Substitutions in a nanobody against a Methanomicrobiaceae metal-binding protein

The target was a metal-binding protein from Methanomicrobiaceae, or possibly one domain of it. Its site lay across two helical stretches and neighbouring loops, with hydrophobic side chains bordered by glutamates.

Target sequence: MKNELVIEWKHVGRDIENTCERCGVTGRAVMDVVEQIHPILEEEGIAVRFVETVLENEAIADSNSILFNGVPLENLIEGMEVTSTPCASCSCITGQDNVECRAIEYNGERYESIPPELIARAALKALGLE

Starting nanobody sequence: QVQLVETGGGLVQAGGSLRLSCATSGFLSIFYSVGWYRQAPGKERELVASITVKRRTNYADSVKGRFTISRDNAKNTISLEMNSLKPDDTAVYYCNIYRRRRDRVINWGQGTQVTVSS

Computed backbone of the complex, before any changes:
Amino acid sequence: MKNELVIEWKHVGRDIENTCERCGVTGRAVMDVVEQIHPILEEEGIAVRFVETVLENEAIADSNSILFNGVPLENLIEGMEVTSTPCASCSCITGQDNVECRAIEYNGERYESIPPELIARAALKALGLE
Amino acid sequence: QVQLVETGGGLVQAGGSLRLSCATSGFLSIFYSVGWYRQAPGKERELVASITVKRRTNYADSVKGRFTISRDNAKNTISLEMNSLKPDDTAVYYCNIYRRRRDRVINWGQGTQVTVSS
């Protein structure tokens, strides 16, 4: 079991309030999960850290990715696949037309923003608790 | 607050099998340990089985080898497989979630009736 959980959210845009819609929703979900699991894991001696990484616009394909102790969310939950979907809100951020942004397919569902449930499951898996 | 709902109870003949499920609400429940308890008429509630966050299990002596507790964090469910049921297993079965020690209960379910006929 690890003594630390580092959750990294990568995104284009200046910050959580100045990014594309799907990224903003995901960033808030990550912060919500971190806030809620922090006291639970602290009692188990596990430190939780949130890291926000701002990407250059050229790295848009990696925008809205989440890593848990360096491991991508999609590598922690079996059957999860990365895809892309049209992303109008990121056209304003990048200045490019017809931008596609990162999305996740899982159990027949498409997630343009990552829900807190999947973030929490990935966190548990990264700690070796599942 | 994490809510718990038990299902899977019913009437079964001695020697039969049942599978109880404890469904938990929200994403926080996967970070807690879980206990199954039972209470027969006129008796005190007793521990049947527990499973920790790290999946360590504990069983009452009266059910060892017959009951199996497991957890599925993807479905937010904890299951109790009950085999070789005896009339003495007749009770209301409850699940709870707890932290560190079983006496530090966070919440209880409402219970599900198991009746084993001879």

All structures and binding outcomes described here were computed, not measured. Numbering is sequential along each chain and follows no antibody scheme.

At the start, the binder's first recognition loop, CDR1, set Phe31 among target Ile37, Ile40, Leu41, Ala120 and Leu124, and Phe27 against target Pro116, Glu117 and Ala120. CDR2 touched target Leu129, while CDR3 reached target Glu43. Each candidate was built from and compared with the current lead, the best design up to that point.

1. R102S, in CDR3, ranked higher than the starting design and became the current lead. Neither arginine nor serine held a steady target contact here, but binder Arg100 gained a salt bridge to target Glu44. The benefit may have been indirect, through how the loop settled.

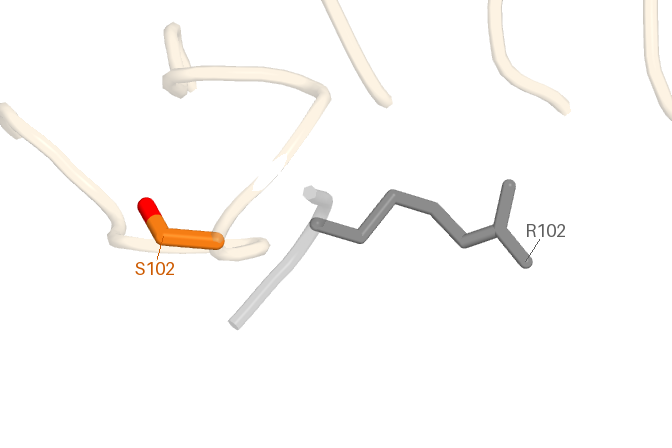
R102S, with the old binder laid onto the new pose, the old side chain gray and the new orange; target residues, blue in close-ups, are too distant to appear. Each close-up shows one of several predicted models, with close polar atoms joined by dashes; only those that persist from model to model count as bonds in the text.

2. K54R/R100K, in CDR2 and CDR3, ranked higher, and both substitutions were carried forward. In the preceding lead, binder Lys54 had touched target Glu44 and Ile46 and hydrogen-bonded to the Glu44 backbone. Arg54 kept that bond and the Ile46 contact, while adding packing against target Met1 and hydrogen bonds to Asn3 and the Lys2 backbone. Binder Lys100 preserved the salt bridge to target Glu44. The longer reach and extra hydrogen-bond donors of Arg54 plausibly helped, though neither substitution was tested alone.

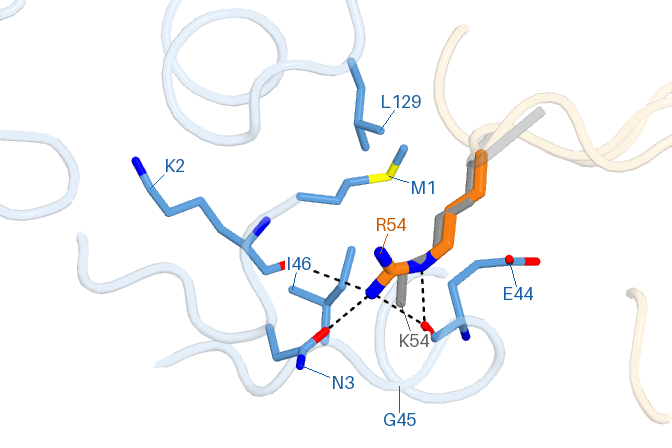
K54R beside target Met1, Lys2, Asn3, Glu44 and Ile46.

3. T52L/R101L, in CDR2 and CDR3, ranked far lower and was discarded. Binder Thr52 and Arg101 had rested against target Glu44 and Glu43, respectively. Leucines may be poor partners for this acidic edge, but the candidate could not be placed reliably, so its contacts were unknown.

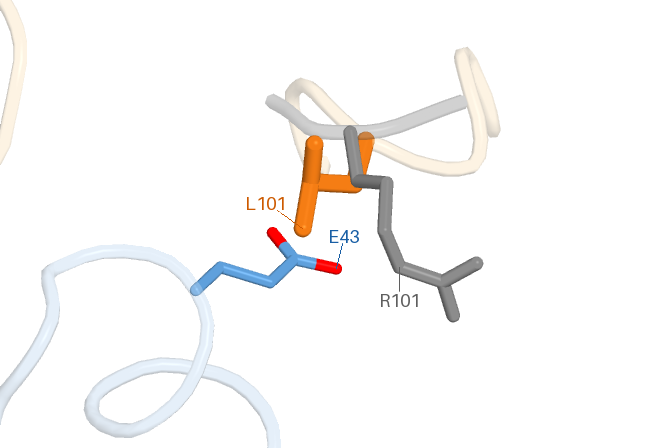
R101L beside target Glu43.

4. With F31S in CDR1, the design ranked far lower, leaving the current lead in place. The binder's phenyl ring had spanned hydrophobic residues on both target helices, whereas serine touched only target Gln36. Binder Val53 also lost contact with target Leu129. A small polar side chain probably left the hydrophobic patch poorly covered.

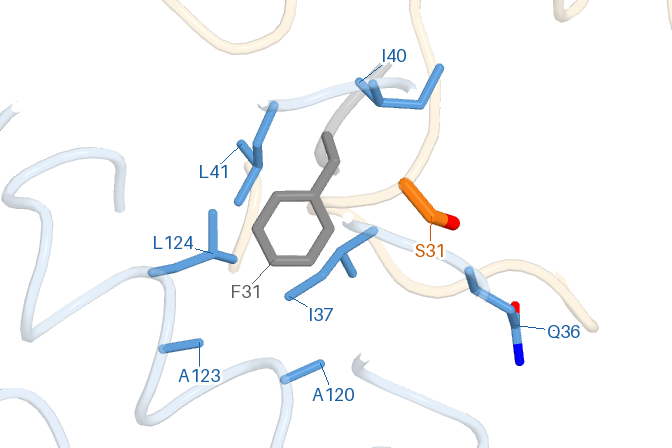
F31S among target Gln36, Ile37, Ile40, Leu41, Ala120 and Leu124.

5. F31M/R101S, in CDR1 and CDR3, ranked far lower and was dropped. Binder Met31 kept target Ile37, Ile40 and Leu124 but lost Leu41 and Ala120, and the binder's framework residue Asn73 parted from Leu124. Binder Ser101 added hydrogen bonds to target Glu43, where arginine had only packed. Those bonds apparently could not offset the poorer hydrophobic fit.

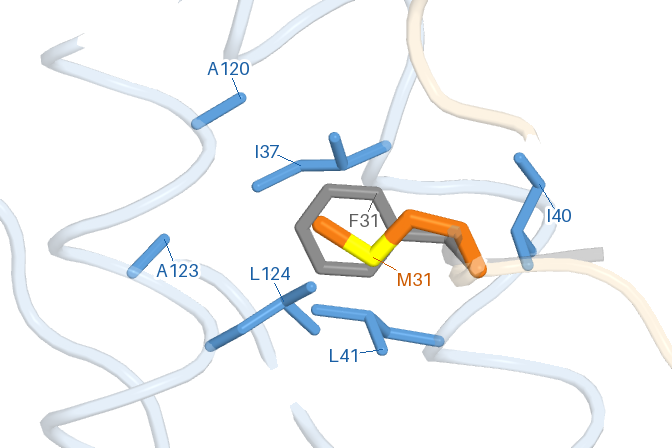
F31M with target Ile37, Ile40, Leu41, Ala120 and Leu124.

6. V53H, in CDR2, ranked far below the current lead, which was retained. Valine had touched target Glu44 and Leu129, while histidine kept only Leu129. The pose shifted, giving CDR1 additional contacts but separating binder Arg54 from target Met1, Lys2 and Asn3. The larger, more polar ring probably did not fit the earlier arrangement.

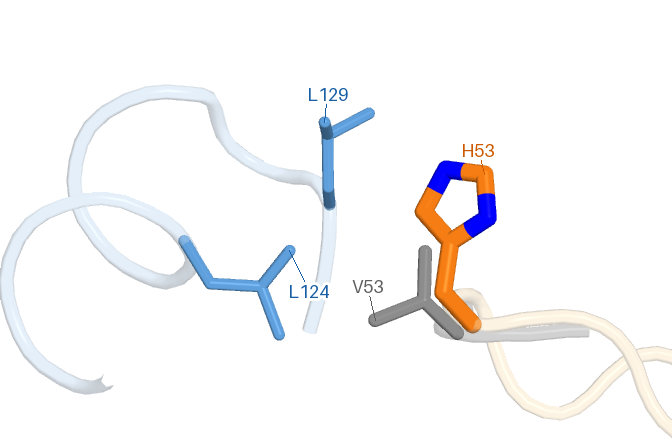
V53H near target Leu124 and Leu129, with the old binder laid onto the new pose.

7. The CDR2 pair T52I/R55A ranked far lower and was set aside. Binder Ile52 lost threonine's contact with target Glu44. Binder Arg55 had hydrogen-bonded to the backbone of target Leu129 and Glu130, but alanine only grazed Leu129. Binder Arg54, Asn73 and Lys100 also lost hydrogen bonds, suggesting that new packing elsewhere did not compensate for a disrupted polar network.

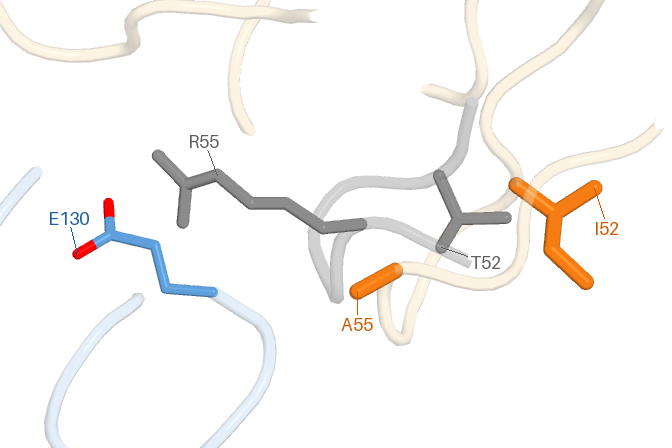
T52I/R55A with target Glu130, the old binder overlaid on the new pose.

8. F31M on its own ranked far lower and was not kept. As in candidate 5, methionine missed target Leu41 and Ala120, and binder Asn73 lost target Leu124. This substitution was therefore enough to cause a large drop, despite new contacts from binder Phe27 and Leu28. A flexible hydrophobic chain seemed a poor replacement for a broad, rigid ring.

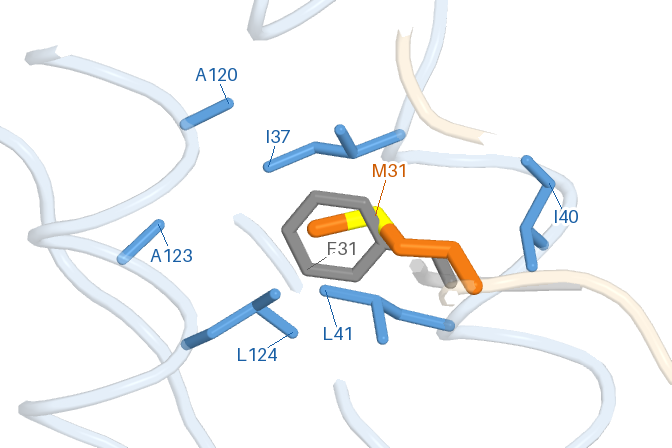
F31M facing target Ile37, Ile40, Leu41, Ala120 and Leu124.

9. F31I/R101N ranked lower, so the current lead stood. Binder Ile31 retained the phenylalanine's partners except target Ala120, while Asn101 only brushed target Glu43. Binder Thr52 gained a hydrogen bond to target Glu44, but Lys100 lost its salt bridge there. Reduced packing, the lost charge pair or both could have been responsible.

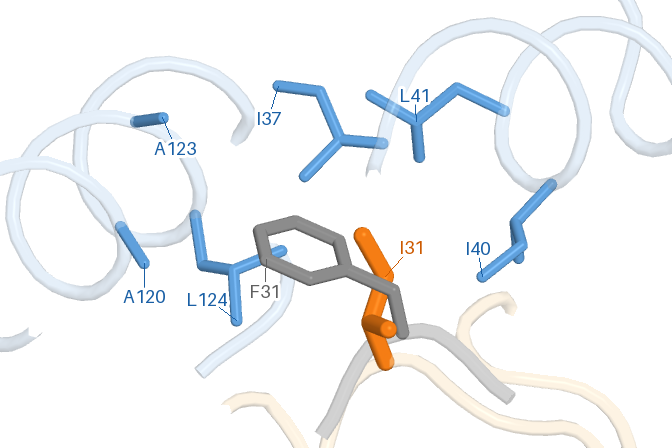
F31I among target Ile37, Ile40, Leu41, Ala120 and Leu124.

10. R55M, in CDR2, ranked far lower and was discarded. Methionine is long but lacks the side-chain donors with which arginine had bonded to the backbone of target Leu129 and Glu130, and it scarcely reached Leu129. Binder Val53 and Arg54 lost contacts too. Together with candidate 7, this suggested that hydrogen bonding mattered at position 55.

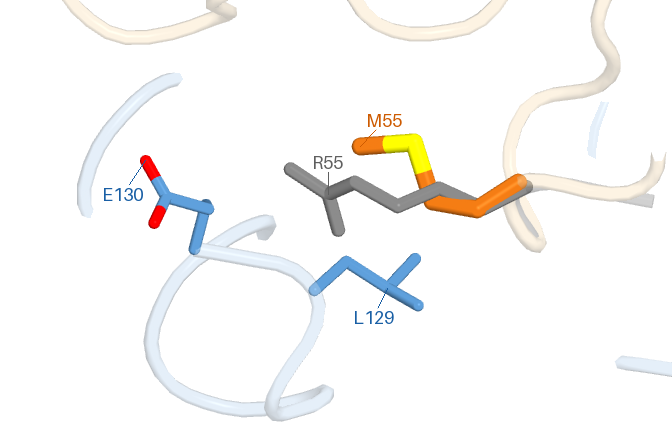
R55M beside target Leu129 and Glu130.

11. I30R/D103G, in CDR1 and CDR3, ranked higher and became the current lead. Binder Arg30 lay against target Leu124 as isoleucine had, and position 103 made no steady contact before or after. Binder Lys100 gained packing against target Glu44, while binder Asn73 lost target Leu124. These small changes did not clearly explain the improvement.

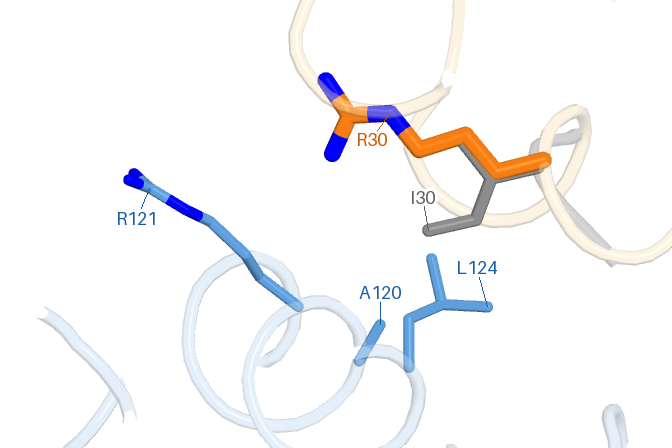
I30R near target Ala120, Arg121 and Leu124.

12. F27V/R101K, in CDR1 and CDR3, ranked far lower and was dropped. Binder Phe27 had covered target Pro116, Glu117 and Ala120, and Arg101 had touched target Glu43. Valine offers less packing surface, and lysine keeps the charge with a different shape. No dependable pose emerged to show which mattered.

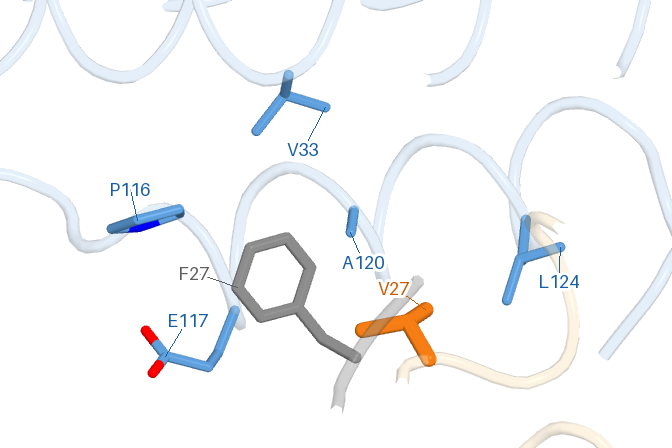
F27V laid onto the earlier design's pose, near target Pro116, Glu117 and Ala120.

13. F27I/V53T, in CDR1 and CDR2, ranked far below the current lead, which stayed unchanged. It removed the same ring and introduced a hydroxyl where binder Val53 had met target Glu44 and Leu129. Either might have disturbed packing, but the pose was too uncertain to tell.

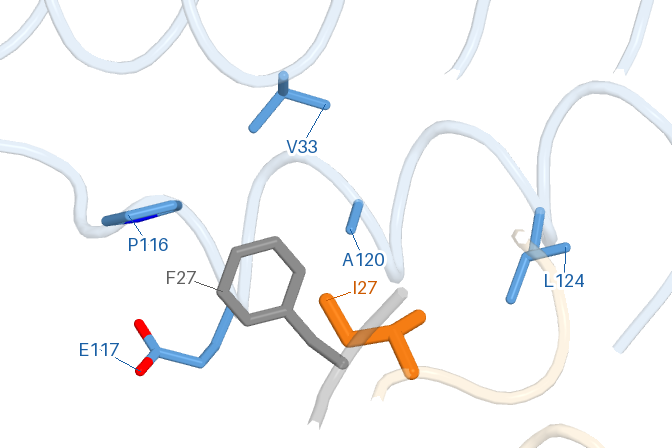
F27I laid onto the earlier design's pose, near target Val33, Pro116, Glu117 and Ala120.

14. F31Y/K100Y ranked lower and was not carried forward. Binder Tyr31 kept all the phenylalanine's contacts and added a hydrogen bond to the backbone of target Ala120. Binder Tyr100 retained its backbone bond to target Glu43 but lost lysine's packing and its salt bridge to target Glu44. That loss was a plausible cause, although burying the Tyr31 hydroxyl could also have carried a cost.

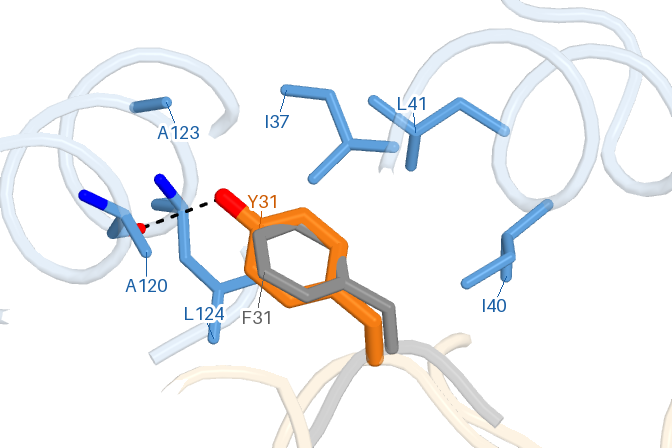
F31Y among target Ile37, Ile40, Leu41, Ala120 and Leu124.

15. With R54Y/R101Y, the candidate ranked far lower and was set aside. The pose moved, and binder Tyr54 met target Met31, Val34, Glu35 and His38 in place of arginine's partners around the target's N-terminus and Glu44. Binder Tyr101 still touched target Glu43, but binder Val53 and Asn73 lost contacts at the target's C-terminus. The new contacts apparently did not make up for the old.

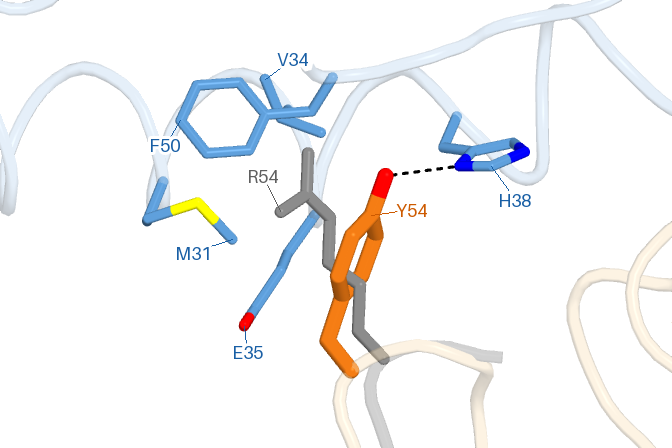
R54Y near target Met31, Val34, Glu35 and His38, with the old binder laid onto the new pose.

16. The CDR1 pair F31I/Y32K ranked far lower and was discarded. It removed neighbouring binder rings that had both touched target Ile40. A lysine beside this hydrophobic patch may have been costly, though without a reliable pose the cause remained uncertain.

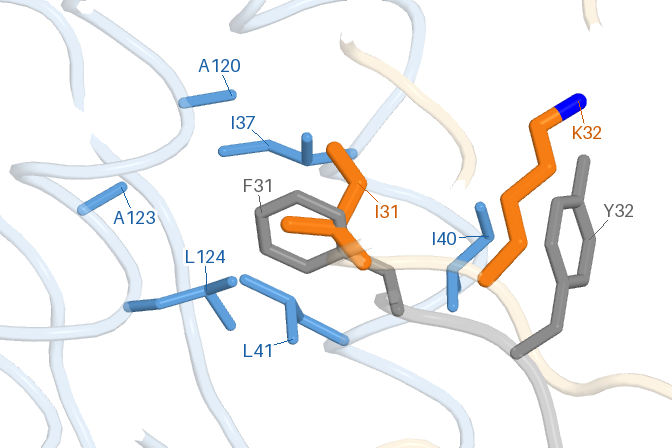
F31I/Y32K with target Ile37, Ile40, Leu41, Ala120 and Leu124.

17. F27V/T52E ranked lower, and the current lead was kept. Binder Val27 retained target Glu117 and Ala120 but exchanged Pro116 for Arg121. Binder Glu52 put a negative charge near target Glu44, which threonine had only skimmed in this lead. Repulsion and lost packing probably outweighed a new salt bridge between binder Arg30 and target Glu130.

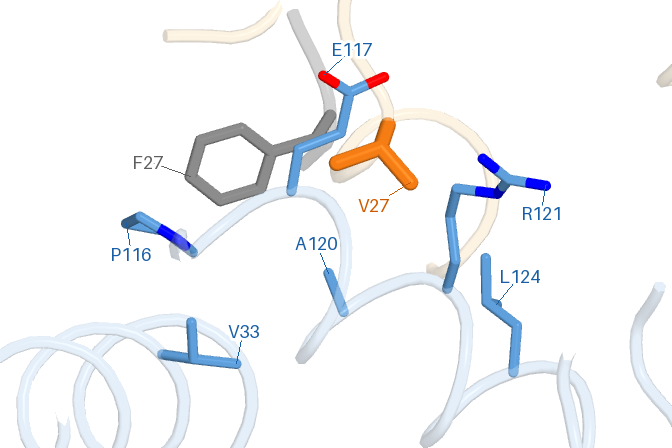
F27V beside target Pro116, Glu117, Ala120 and Arg121.

The best design overall was candidate 11, carrying I30R/K54R/R100K/R102S/D103G. It ranked far higher than the start, and its interface was predicted with moderate confidence.

Final nanobody sequence: QVQLVETGGGLVQAGGSLRLSCATSGFLSRFYSVGWYRQAPGKERELVASITVRRRTNYADSVKGRFTISRDNAKNTISLEMNSLKPDDTAVYYCNIYRKRSGRVINWGQGTQVTVSS

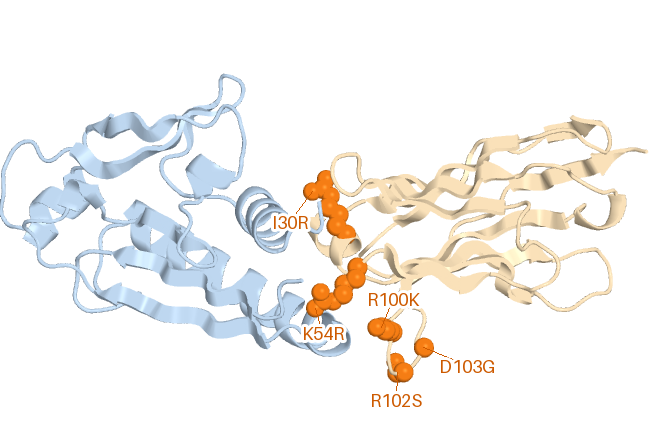
The final complex, with the target pale blue, the binder pale orange and the side chains that differ from the start as orange spheres.

Against this target, the predictions favored an aromatic centre with polar contacts around it. Binder Phe31 spanned the hydrophobic patch of target Ile37, Ile40, Leu41, Ala120 and Leu124, and every candidate that replaced it ranked lower. Keeping the flanking binder rings, Phe27 and Tyr32, also appeared favorable, though they were changed only alongside other residues.

Around that centre, the predictions favored a compact valine at binder position 53 and arginines at 54 and 55, hydrogen-bonding to the target's two chain ends. Binder Arg99 and Lys100 supplied positive partners for target Glu43 and Glu44. Binder Arg101 also touched Glu43 but was never changed alone, while positions 102 and 103 accepted small residues. The predictions argued against shrinking the central ring, adding bulk at binder position 53 or removing the CDR2 arginines, and, more tentatively, against a larger hydrophobic or acidic side chain at binder position 52.